# Substitutions in a minibinder against TnpV

A methionine sits among lysines on a helical face of the TnpV protein from Ructibacterium gallinarum, a nonpolar spot in positively charged surroundings. This face and the loop beside it form the target site for a 75-residue minibinder.

Target sequence: MTELTYTQNGDYLMPDLTAEVQSQRIGKYGMIRLKFLKNNRRSLYSAMKIKGTLMEHLTEMDKIAREQVEGMVSQMAQAESVTEQMKADNPLEWTRRMNNFKHSAEEIVISSLLHS

Starting binder: SKLEKVERALENLYETIKDNPDEYSPAERREIMQLFLEVAEESLSDVISDPKEVKRIMKKVRKRAKEDLEDLLNQ

All structures and binding outcomes here are predictions, with no experimental measurement behind them. The starting binder is the first running best, and a substitution carries forward only when its variant takes over that role.

## 1. P21L/S43N

Binder loop residue P21 has no steady target contact, and S43 in helix 2 grazes target K49. P21L/S43N yields a binder predicted to match the running best. The pose shifts, but L21 stays free and N43 still only grazes K49, so neither position seems to contribute much.

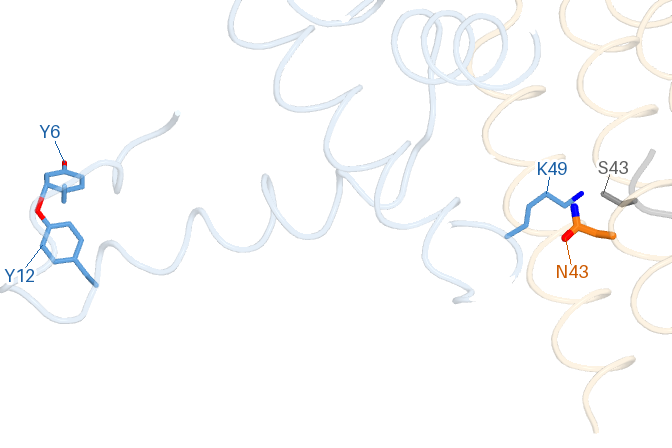
S43N, with the old side chain gray, the new one orange, and target Y6, Y12 and K49 blue. The close-ups each come from a single predicted structure, whose polar contacts are dashed; the text counts only contacts that most of the models share.

## 2. K2L/V39M

K2 in binder helix 1 has no regular partner, while V39 in helix 2 rests against target L34 and K38. In the model, the K2L/V39M variant looks neither better nor worse than the running best. No reliable pose emerges, so methionine's apparent tolerance at 39 goes unexplained.

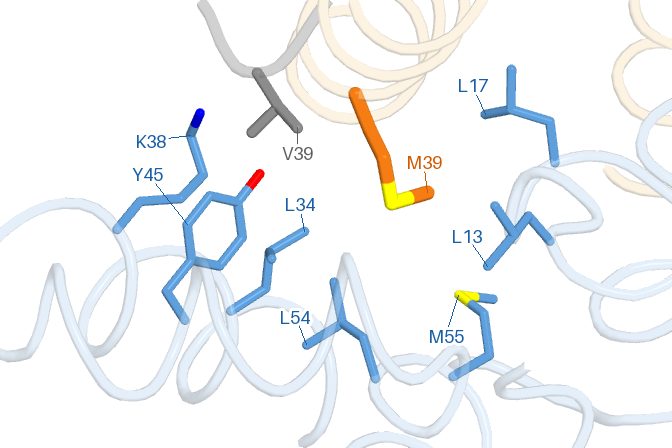
V39M with target L34, K38 and Y45.

## 3. L35Y

Binder L35, in helix 2, nestles among target M31, L34 and K35. Compared with the running best, L35Y produces looser predicted binding. The variant cannot be placed with confidence; a larger, hydroxyl-bearing ring may fit poorly where leucine sits.

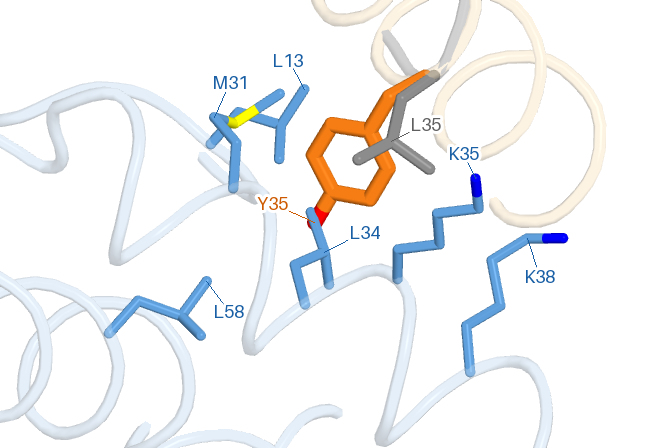
L35Y overlaid on the earlier pose, with target M31, L34, K35 and K38.

## 4. F36V

Binder F36, in helix 2, makes no lasting target contact. Checked in silico, F36V looks like a downgrade. Its pose is uncertain, and interface contacts do not explain the loss. The ring might support the binder's own fold.

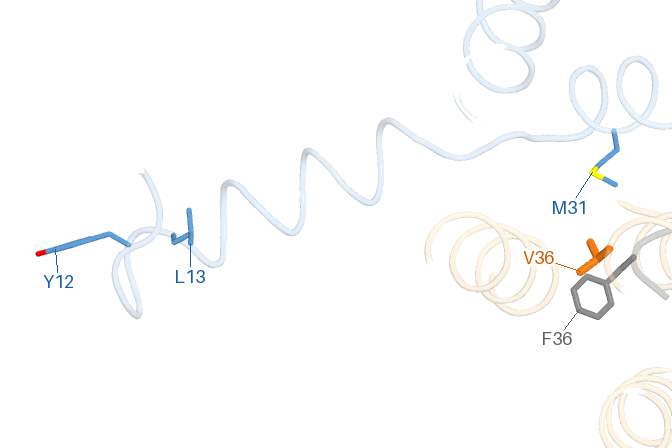
F36V with target Y12, L13 and M31.

## 5. L35W

Tryptophan replaces the binder leucine that touches target M31, L34 and K35. Variant L35W behaves as a compromised binder in the model. It has no dependable pose, and as with tyrosine, excess bulk is a plausible cause.

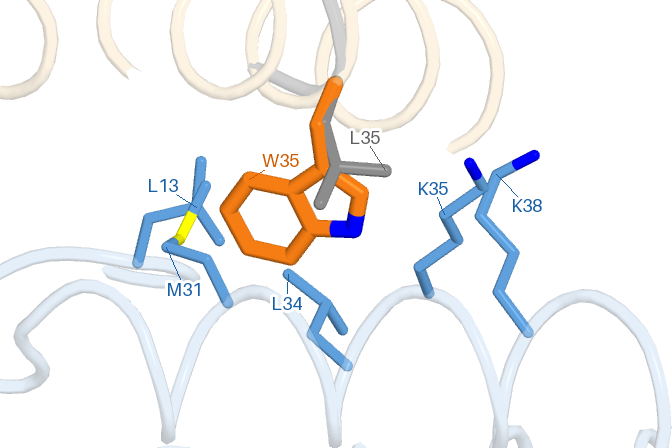
L35W overlaid on the earlier pose, with target M31, L34, K35 and K38.

## 6. E31D/D46S

In binder helix 2, E31 forms a salt bridge with target K35, and D46 with target K49. Relative to the running best, E31D/D46S is predicted to disfavor complex formation. The new contacts are uncertain. Shortening one acid or removing the other could weaken charge pairing, but their effects cannot be separated.

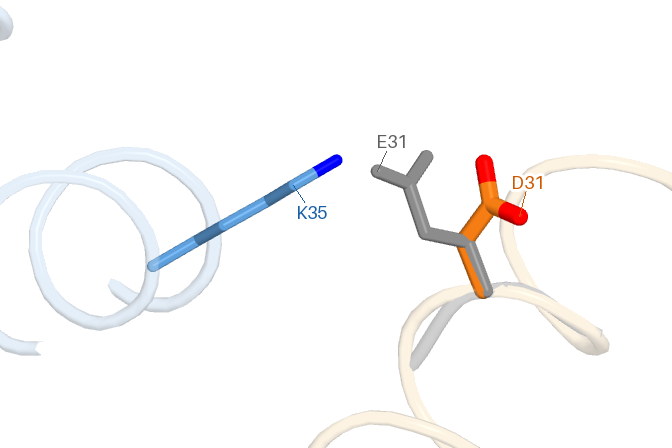
E31D overlaid on the earlier pose, with target K35.

## 7. I32F/F36Y

Binder I32, in helix 2, lies against target K28 and M31; F36 has no steady partner. I32F/F36Y yields a tighter predicted binder and becomes the running best.

In a shifted pose, F32 keeps the isoleucine's partners, Y36 reaches target L17, and binder D19 pairs with target R25. Phenylalanine may better cover the methionine and the lysine's hydrocarbon stem, although neither substitution can be credited alone.

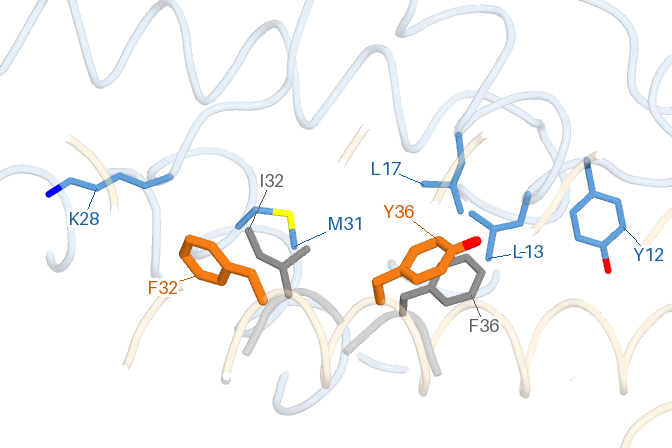
I32F/F36Y with target L17, K28 and M31.

## 8. F32R

Binder F32 now covers target K28 and M31. The F32R variant looks like a worse binder than the running best in the prediction. R32 retains only M31, the pose moves, and binder E23 loses a salt bridge to target R66. A positive charge beside target K28 is probably a poor exchange for nonpolar packing.

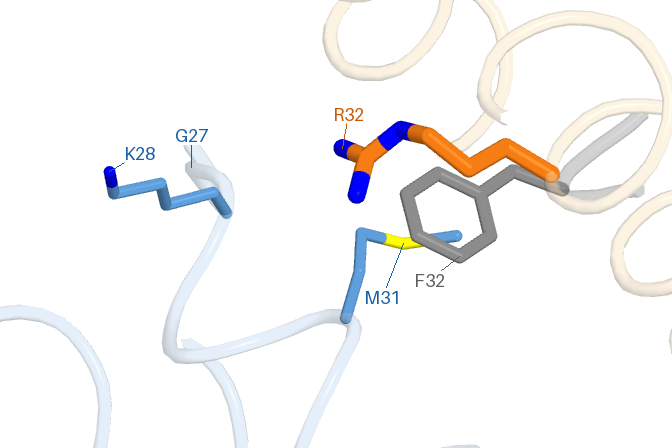
F32R with target G27, K28 and M31, the old binder overlaid on the new pose.

## 9. L35W

Binder L35 still contacts target M31, L34 and K35, now with F32 and Y36 as neighbors on its helix. Compared with the running best, L35W produces far looser computed binding. Again no trustworthy pose results, consistent with too little room for an indole ring in either background.

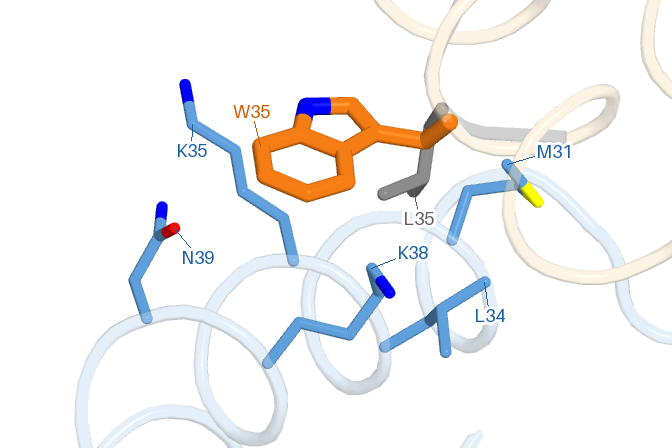
L35W with target M31, L34, K35, K38 and N39.

## 10. E38Y/E42W

In binder helix 2, E38 pairs with target K38, while E42 bridges to target K38, R42 and K49 and hydrogen-bonds to Y45. Checked in silico, E38Y/E42W looks like a major downgrade. The placement is unreliable, but neutral rings cannot form those salt bridges, which likely matters. Each substitution's share is unknown.

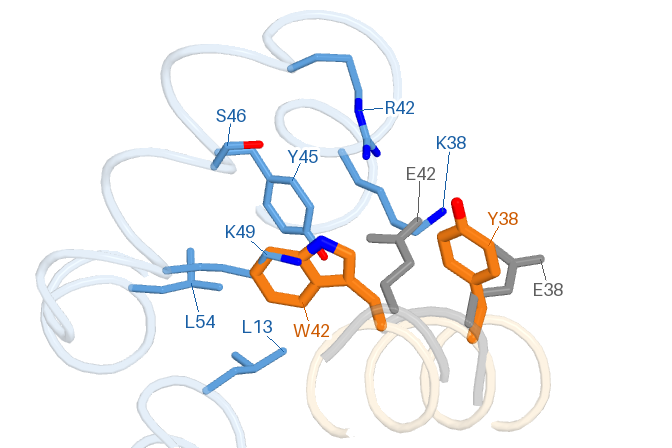
E38Y/E42W overlaid on the earlier pose, with target K38, R42, Y45 and K49.

## 11. V39D

Binder V39 sits against target L34 and K38. Variant V39D is modelled as a compromised binder. D39 trades that packing for a hydrogen bond to target Y45, and the shifted binder loses contacts with target L17. Even with lysines nearby, a carboxylate beside leucine probably pays a cost for shedding water that valine and methionine avoid.

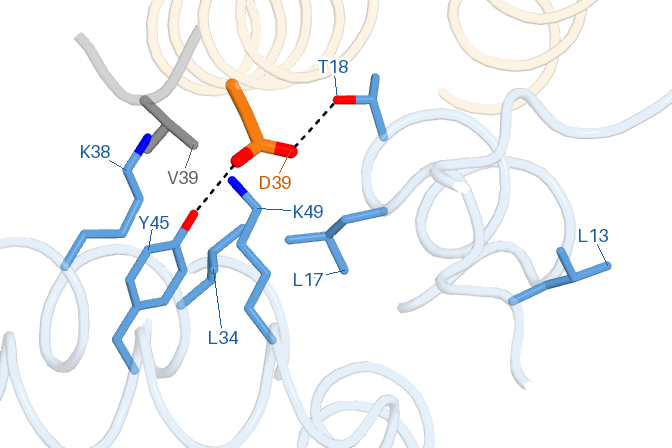
V39D with target L34, K38, Y45 and K49.

## 12. T16S

T16, in binder helix 1, leans on R25 in the target loop. Relative to the running best, T16S is predicted to strongly favor complex formation, and it carries forward.

S16 touches target I26 and hydrogen-bonds to its backbone. The pose shifts, bringing binder L13 onto target M31 and L34, and binder I17 onto M31. Some contacts go, including binder A9 with target L17 and binder D19 with target R25. Dropping threonine's methyl group may let the hydroxyl reach the backbone and helix 1 settle onto the nonpolar patch.

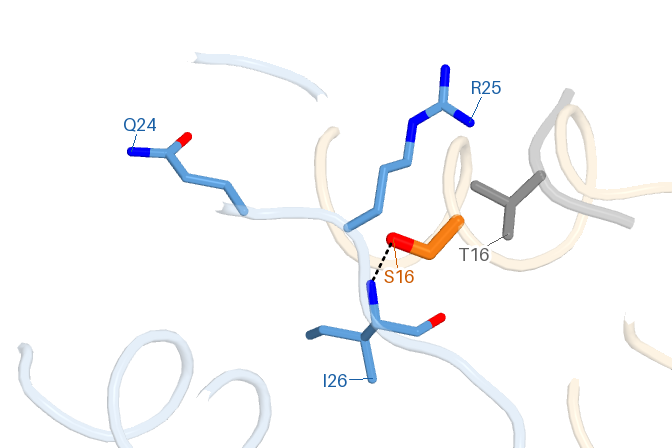
T16S with target Q24, R25 and I26.

## 13. Y24H

Binder loop residue Y24 hydrogen-bonds to the target I26 backbone and lies across G27, K28 and M31. The modelled Y24H variant looks like a worse binder than the running best. H24 keeps only K28, although binder L35 gains contact with target M31. Histidine seems too short to both reach the backbone and cover that surface.

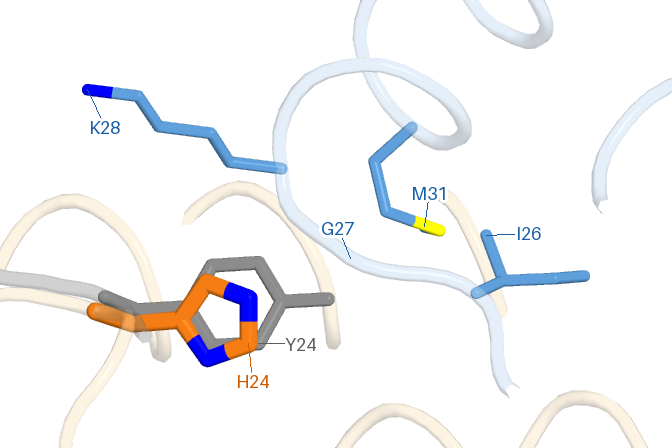
Y24H with target I26, G27, K28 and M31.

## 14. E42H

Binder E42 currently pairs with target R42 and K49 and hydrogen-bonds to Y45. Compared with the running best, E42H produces much looser predicted binding. Its pose is unresolved; a mostly neutral imidazole presumably cannot replace a negative charge in this basic cluster.

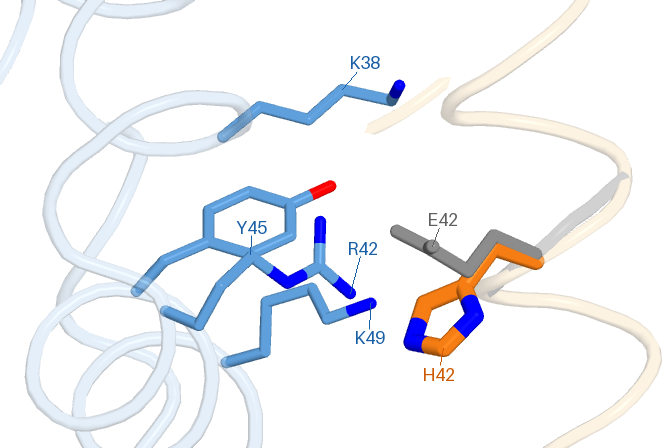
E42H overlaid on the earlier pose, with target K38, R42, Y45 and K49.

## 15. E42D

Aspartate replaces the same binder glutamate, which engages target R42, Y45 and K49. E42D yields a binder computed to be equivalent to the running best, so E42 stays. D42 only brushes those residues and target K38. Alongside E42H, this suggests that negative charge matters more here than exact salt-bridge geometry.

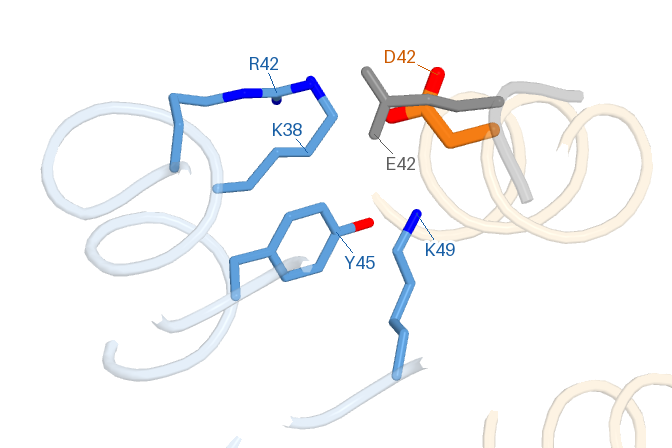
E42D with target K38, R42, Y45 and K49.

## 16. N12F

N12, in binder helix 1, makes only glancing contact with target Q24, R25 and M55. The N12F variant looks like a better binder in the model and becomes the running best. F12 packs against target Q24, I26 and M55, probably filling a partly nonpolar gap between loop and helix that the small, polar asparagine leaves open.

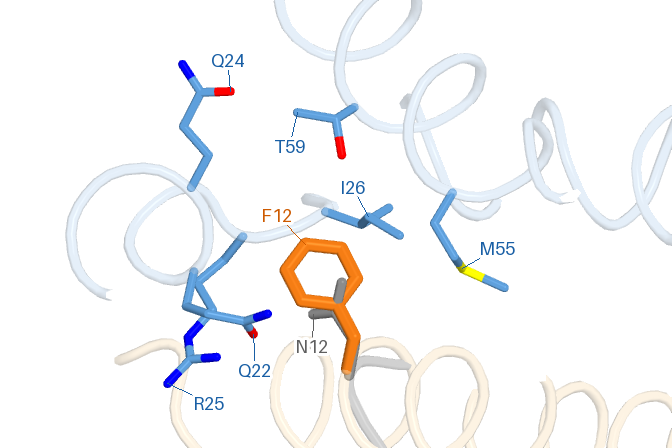
N12F with target Q24, R25, I26 and M55.

## 17. D19E

Binder loop residue D19 lightly touches target R25. Variant D19E behaves as the running best's equal in the prediction and is not kept. E19 makes a backbone hydrogen bond with R25, which apparently adds little.

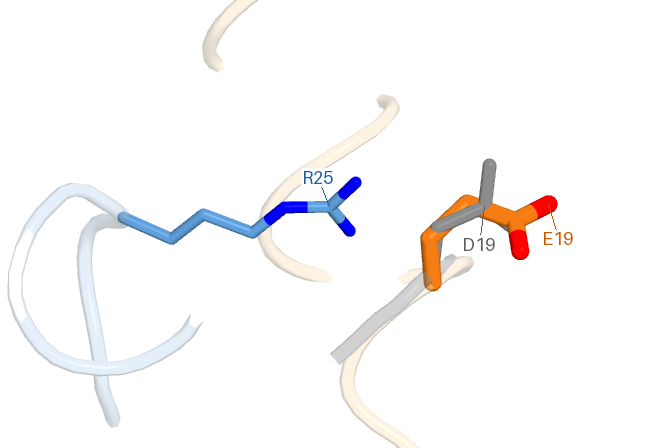
D19E with target R25.

## 18. E11A

E11, in binder helix 1, has no persistent target partner. Relative to the running best, E11A is predicted to leave complex formation unaffected, and E11 stays. A11 has no steady contact either, which likely explains the tie.

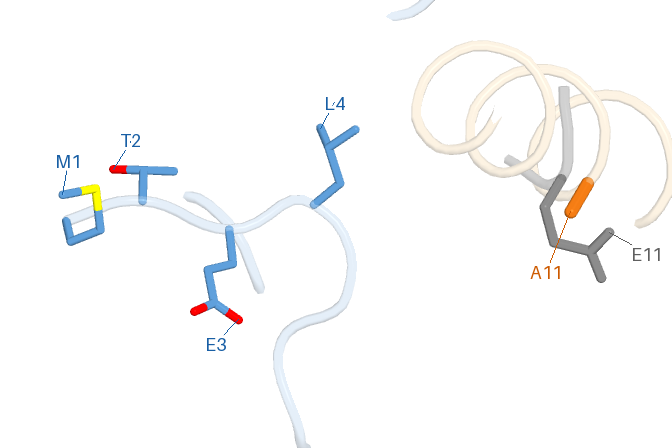
E11A with target M1, T2, E3 and L4.

## The final design and what the target favors

The overall best carries N12F/T16S/I32F/F36Y. It is predicted to bind far better than the start, with a confidently modelled interface.

Final sequence: SKLEKVERALEFLYESIKDNPDEYSPAERREFMQLYLEVAEESLSDVISDPKEVKRIMKKVRKRAKEDLEDLLNQ

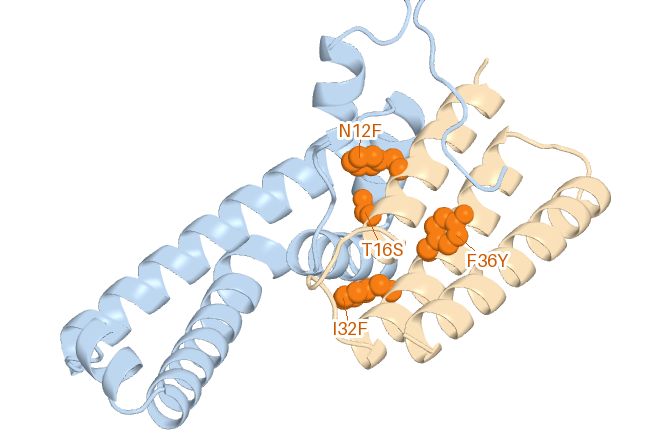
The final complex, with the target pale blue, the binder pale orange, and side chains that differ from the start as orange spheres.

The predictions favor nonpolar cover over target M31 and L34, supplied by binder L13, I17, F32, L35 and V39, and extended toward target I26 and M55 by F12. Size matters locally: a ring helps at 12, whereas leucine beats tyrosine and tryptophan at 35. F32 and Y36 are supported as an improvement only together, and Y36 has no steady target contact in the final pose.

Along the target loop, they favor hydrogen bonds to the I26 backbone, with a small serine at binder position 16 and a long-reaching tyrosine at 24, joined by N20. Opposite target K35, K38, R42 and K49, they favor an acidic stripe at binder positions 31, 38, 42 and 46. The evidence is clearest at 42, where either acid serves.

The changes to avoid, by these predictions, are bulky rings at binder position 35, arginine at 32, aspartate at 39, histidine at 24, valine at 36, and loss of the negative charge at 42.